# Nanobody changes against ribosomal protein uS10

The target was bacterial small ribosomal subunit protein uS10.

Target sequence: MEKIRVKVFSYDYRLLEESVKTIMAQLSHKGIVITGPIILPTKRKLYTVLRSPHADKKSREQFETKIHKRMIEIKNPTKEVMNILRDISLPAGIDITVKDLSQ

Starting nanobody, numbered sequentially along the chain: QVQLVESGGGVVQPGRSLRLSCAASGFTDSIERMGWYRQAPGKQRELVARIIIYIGSTNYADSVKGRFTISRDNSKNTMYLQMNSLKPEDTAVYYCAAFEDTDDGDDYLHWGQGTQVTVSS

The predicted pose of the binder on its target:
Amino acid sequence: MEKIRVKVFSYDYRLLEESVKTIMAQLSHKGIVITGPIILPTKRKLYTVLRSPHADKKSREQFETKIHKRMIEIKNPTKEVMNILRDISLPAGIDITVKDLSQ
Amino acid sequence: QVQLVESGGGVVQPGRSLRLSCAASGFTDSIERMGWYRQAPGKQRELVARIIIYIGSTNYADSVKGRFTISRDNSKNTMYLQMNSLKPEDTAVYYCAAFEDTDDGDDYLHWGQGTQVTVSS
Repeated sequence: MEKIRVKVFSYDYRLLEESVKTIMAQLSHKGIVITGPIILPTKRKLYTVLRSPHADKKSREQFETKIHKRMIEIKNPTKEVMNILRDISLPAGIDITVKDLSQ
Repeated sequence: QVQLVESGGGVVQPGRSLRLSCAASGFTDSIERMGWYRQAPGKQRELVARIIIYIGSTNYADSVKGRFTISRDNSKNTMYLQMNSLKPEDTAVYYCAAFEDTDDGDDYLHWGQGTQVTVSS
């Protein structure tokens, strides 16, 4: 059974939600079976930055960067579905990846 | 552990070309995406180009569309960035990046150490 996984990522929660809806709408028009969208755990990246050029002073800041993620899975994707995903246009700040889960 | 090594940077005149290479080594089986980022002095690191390994889809920043081409040689485990028609605003440190996914939903981003590209007359 053929199956693929599409993950969608963004630092911008609202942009992510809009982009997932757009992807789902394009694929749902083709009458395929889609599981999701599933909300995946948010990645948190902490950075420590020295405010002074000299490290002997305690003037640090921590910055948190959050990466929001969604996942869908598509059962028995057609050639048309693969072409849509390959050619899809997404806003800046949105990234996707596709993984083959077929067995 | 994935290791990424960039090469091919240098100083060139405007309008000329450069080709960057990124050699990947280590346990690369779980890499789903690779890309090039750049950071000019005083600016944030920005995405330049990326390729999705499984489907071969590429995407480019608007500022480089039509001038830059990302490609990959699977037999050499090497990604390339062909940079044509270089402009002074392309001056930056260029970083290779690899995005790794696990079945548990955890993701890793690996970075190379960077290669300097300078475009000046």

Every structure and binding effect described here was computed rather than measured.

## CDR2 and CDR3 side chains

The first design made the change I55->V in CDR2, where the binder's isoleucine lay against target L85 and V98 and formed a backbone hydrogen bond to R86. Scoring I55->V suggested poorer binding than for its parent, the starting nanobody. No reliable pose emerged, but the shorter valine may have filled this hydrophobic patch less well.

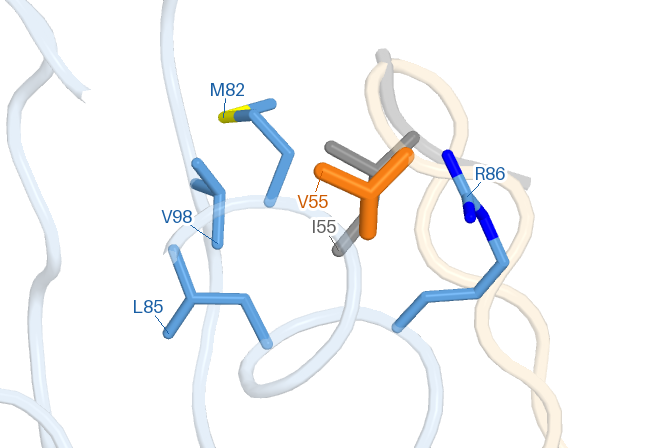
I55->V near target M82, L85, R86 and V98, with the old side chain gray, the new one orange and target residues blue. These views use one predicted model apiece and draw its polar contacts as dashes; the text counts only contacts that most of the models share.

F99->L replaced a CDR3 phenylalanine that only grazed target F9. Predicted binding after the change was on par with that of the parent, which was retained. Leucine settled against F9, the salt bridge to target K99 passed from binder D103 to D101, and binder R33 lost contact with T97. These gains and losses may have cancelled.

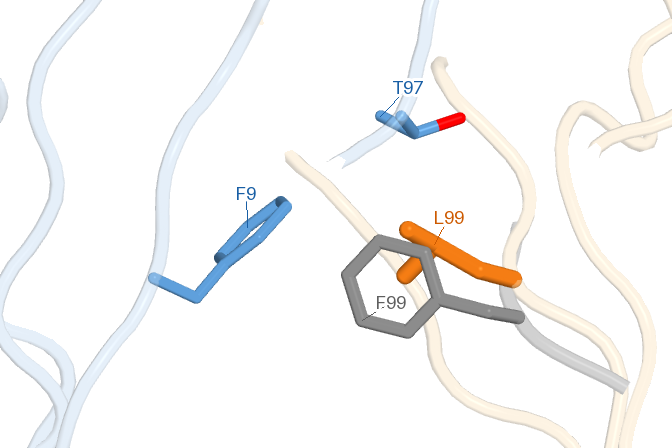
F99->L beside target F9 and T97.

D106->N removed the charge from a CDR3 aspartate in marginal contact with target K43. Note re D106->N: predicted to leave affinity about as it was, so the parent stayed. Asparagine found no lasting partner, suggesting that the position contributed little in this pose.

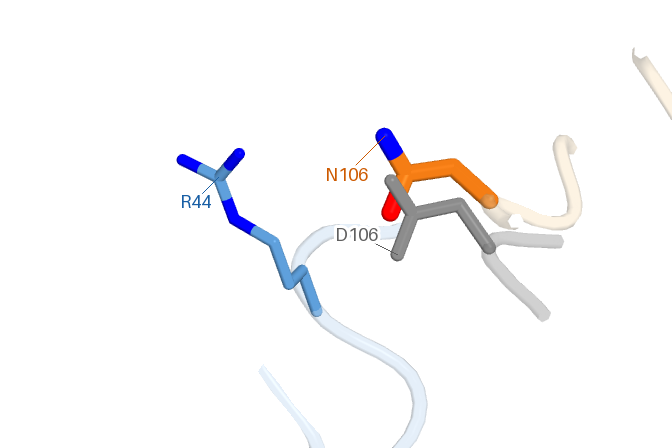
D106->N near target R44, with the old binder laid onto the new pose.

## Charged positions in CDR1 and CDR3

R33->S shortened a CDR1 arginine that formed a salt bridge with target D95 and rested on T97. After R33->S, the predicted affinity was lower. The complex could not be modelled with confidence; serine presumably lacked the charge and reach to pair with D95.

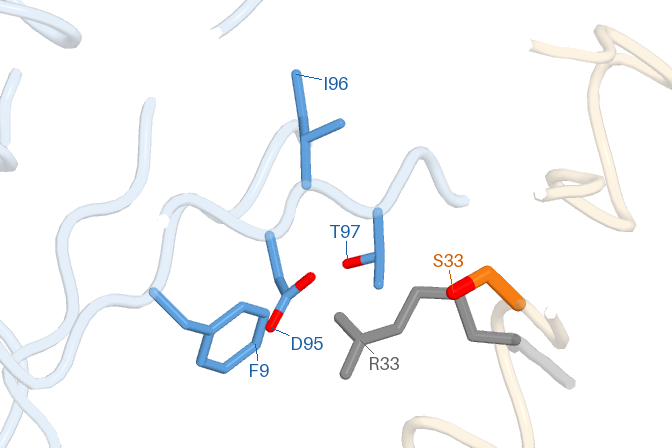
R33->S with target F9, D95, I96 and T97.

D106->Q put a longer, neutral side chain where the binder's aspartate had brushed target K43. Scoring D106->Q suggested essentially unchanged binding, and the parent was kept. Glutamine made no persistent contact, and the pose shifted, losing the links from binder E32, D103 and G105 to target T97, K99 and K69, respectively. The contacts did not explain why this cost so little.

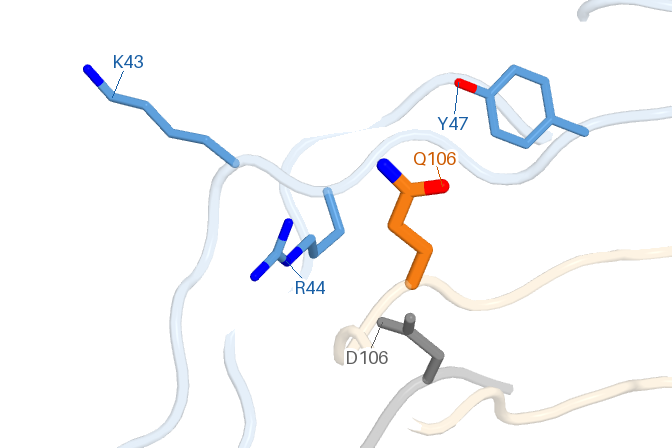
D106->Q with target K43, R44 and Y47.

## CDR2 along the target helix

S57->E introduced an acid where the binder's serine touched target R86 and hydrogen-bonded to its backbone. Modelled binding after S57->E was worse than that of the parent. No dependable pose was found. Glutamate cannot normally donate a hydrogen bond, so it may have been a poor match for nearby backbone carbonyls.

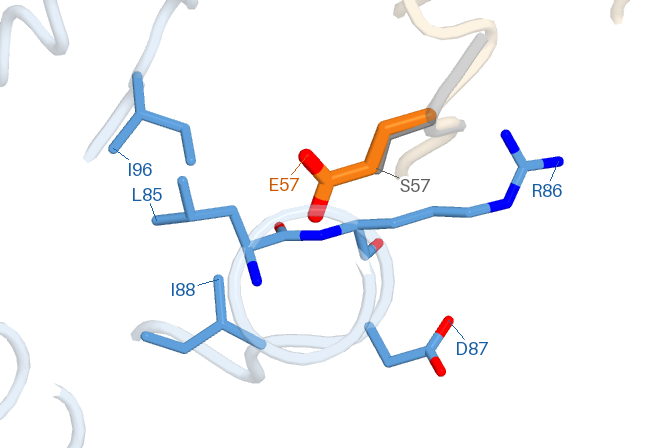
S57->E laid onto the parent's pose, near target L85, R86, D87 and I88.

S57->R put a long, basic side chain at the same contact with target R86. Note re S57->R: expected to improve affinity, making this design the new parent. Arginine hydrogen-bonded to the backbone of target L85, R86 and I88 and lay against R86, I88 and I96, although binder I55 lost its backbone bond to R86. The guanidinium group probably suited carbonyls exposed at the end of the helix.

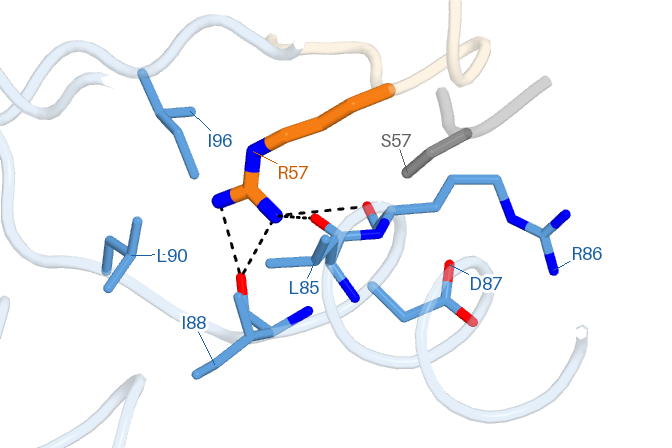
S57->R among target L85, R86, I88 and I96.

Y54->W enlarged a CDR2 aromatic that sat against target I4, M82, V98 and D100. After Y54->W, the computed affinity was lower. The binder's placement became uncertain, possibly because the indole was too bulky for the site.

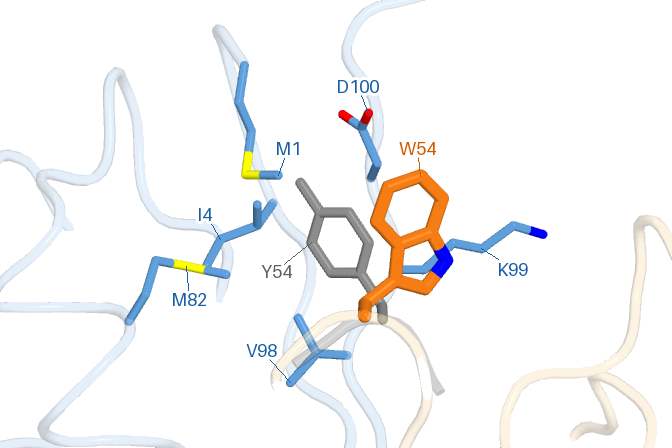
Y54->W with target I4, M82, V98 and D100.

R57->I replaced the binder's new arginine, which bonded to the backbone of target L85, R86 and I88. Scoring R57->I suggested far poorer binding. There was no trustworthy pose to inspect, but an isoleucine side chain cannot make those hydrogen bonds, a likely reason for the drop.

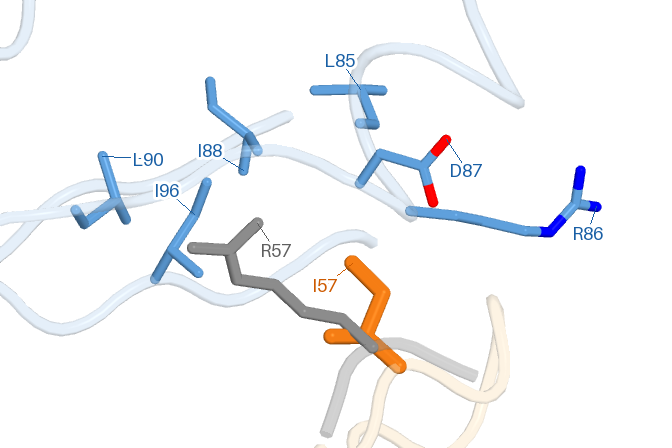
R57->I near target L85, R86, I88 and I96.

## The D95 strand and the neighboring helix

R33->Y placed an aromatic ring where the binder's arginine paired with target D95. Predicted binding with this change fell below that of the parent. Tyrosine leaned on target T97 without replacing the salt bridge, and binder G105 lost its backbone bond to K69. As with serine, the missing positive charge seemed the likeliest cause.

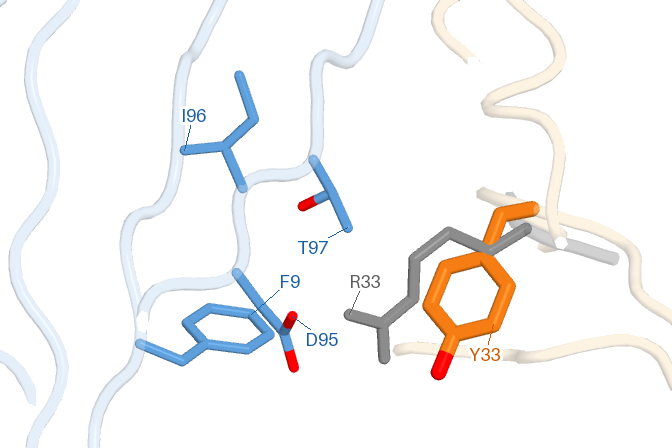
R33->Y beside target F9, D95, I96 and T97.

R57->V substituted a small, branched residue for the CDR2 arginine that reached the target backbone around R86 and touched I88 and I96. After R57->V, the expected affinity was much lower. No convincing pose formed. Together with isoleucine, this suggested that hydrophobic contact could not stand in for arginine's reach and hydrogen bonds.

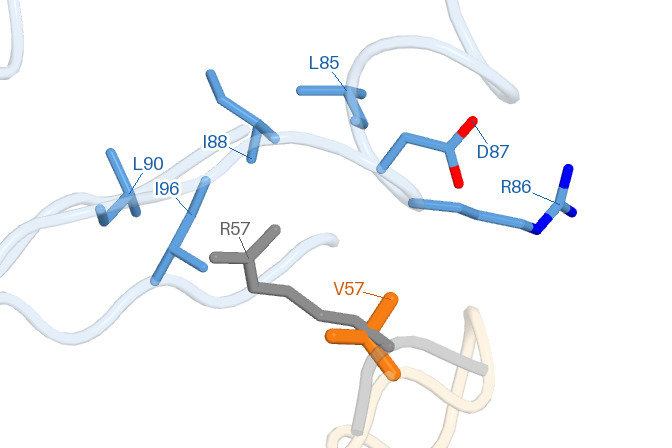
R57->V with target L85, R86, I88 and I96.

I55->L moved the branch point of the binder side chain resting on target L85 and V98. Scoring I55->L suggested poorer binding. The pose was again unresolved. Since valine had also fared worse, the patch appeared to prefer isoleucine's particular shape.

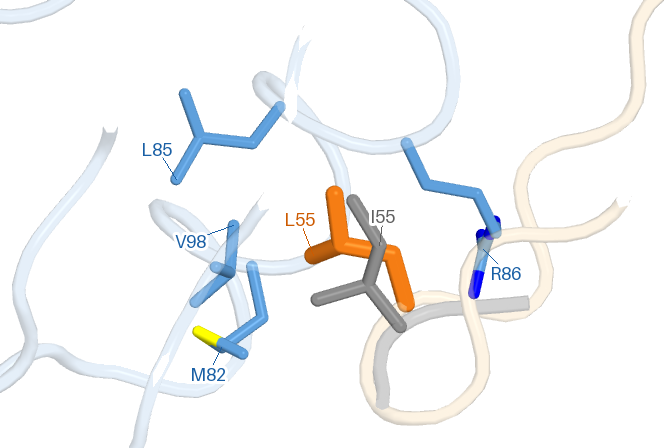
I55->L near target M82, L85, R86 and V98.

## The CDR3 edge and the patch around M82

D107->E lengthened a CDR3 acid that, in the parent, only skimmed target K43. Predicted binding after D107->E was better than that of the parent, and the change was carried forward with S57->R. Glutamate made only faint contact with target K45, L46 and Y47, so the contacts offered no clear explanation for the gain.

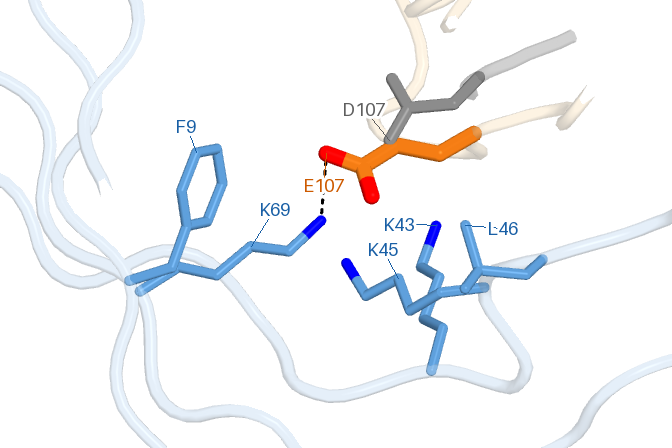
D107->E with target K43, K45, L46 and K69.

Y54->L exchanged the CDR2 ring lying against target I4, M82, V98 and D100 for a smaller aliphatic group. Note re Y54->L: predicted to improve affinity greatly, so this design became the parent. In a shifted pose, leucine nestled against target M1, M82, V98, K99 and D100. Binder I52, I55 and D106 also gained contacts with target V98, M82 and K43, respectively. The smaller side chain may have let the whole loop seat more snugly.

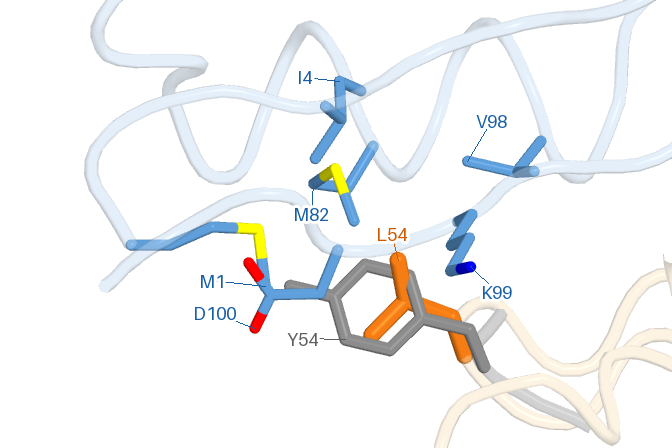
Y54->L among target M1, I4, M82, V98, K99 and D100.

## Along the target strand from D95 to D100

R33->W put a large aromatic in place of the CDR1 arginine that paired with target D95 and lay on T97. After R33->W, the modelled affinity was lower. Tryptophan scarcely reached T97, and binder I52, R57 and D106 lost packing against target V98, I88 and K43. New links from binder D101 and D103 to target K99 apparently could not offset these losses and the missing D95 salt bridge.

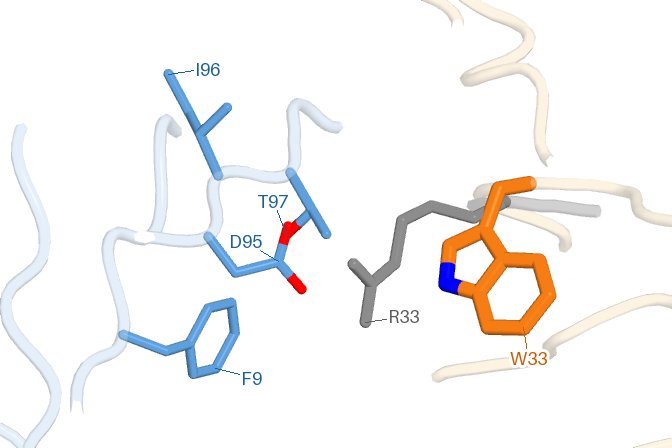
R33->W near target F9, D95, I96 and T97.

R50->Y replaced the CDR2 arginine that also formed a salt bridge with target D95. Scoring R50->Y suggested poorer binding. Tyrosine hydrogen-bonded to D95 and the pose moved. Binder E32, D103 and E107 gained salt bridges to target R5, K99 and K69, while binder D106 lost its packing against K43 and its bridge to K69. A neutral hydrogen bond was probably an inadequate substitute for charge pairing at D95.

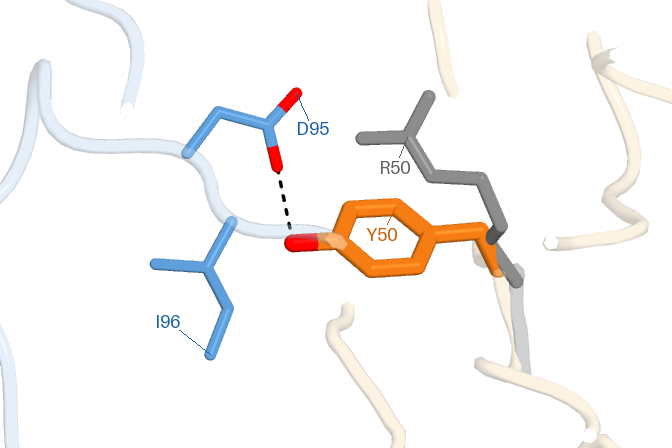
R50->Y beside target D95 and I96.

L54->W placed an indole where the binder's leucine touched target M1, M82, V98, K99 and D100. Computed binding after L54->W was far worse than that of the parent. Tryptophan kept contact with M1, V98 and D100 but lost M82 and K99. As with Y54->W, excess bulk was the likely problem.

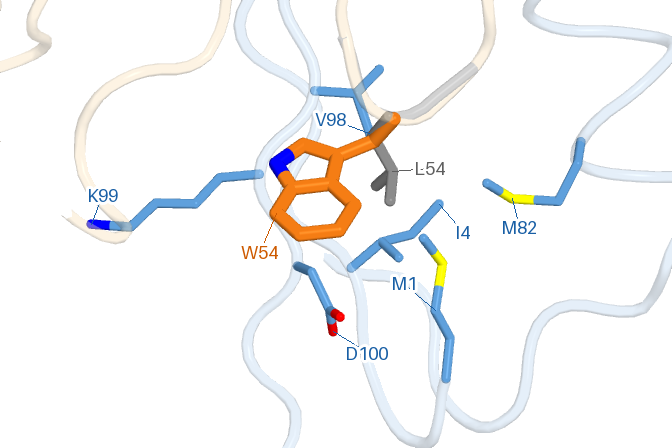
L54->W with target M1, M82, V98, K99 and D100.

## What the target wants from a binder

The best design carried Y54->L + S57->R + D107->E. Its predicted binding was far better than that of the starting nanobody, and its interface was modelled with confidence.

Final sequence: QVQLVESGGGVVQPGRSLRLSCAASGFTDSIERMGWYRQAPGKQRELVARIIILIGRTNYADSVKGRFTISRDNSKNTMYLQMNSLKPEDTAVYYCAAFEDTDDGDEYLHWGQGTQVTVSS

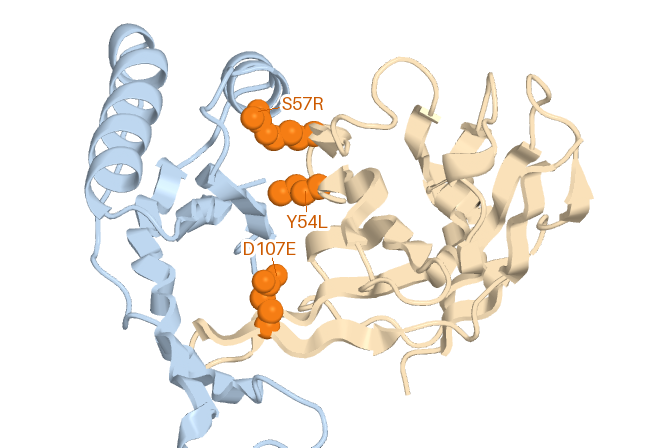
The whole final complex, with the target pale blue, the binder pale orange and the side chains from Y54->L + S57->R + D107->E as orange spheres.

The predictions favored a compact hydrophobic CDR2 surface, made of binder I52, L54 and I55, over target M82, L85, I96 and V98. Leucine was preferred to aromatics at binder position 54, and isoleucine to valine or leucine at 55. Around this patch they favored arginine at 57 for the target backbone from L85 to I88, and at 33 and 50 for target D95.

In CDR3, binder D101 and D106 ended up paired with basic target residues, although neutral replacements for D106 had been tolerated in the starting nanobody. Glutamate was favored at 107 for reasons that remained unclear. The predictions argued against tryptophan at 54, acidic or branched hydrophobic residues at 57, and giving up either arginine facing D95, even in exchange for salt bridges elsewhere.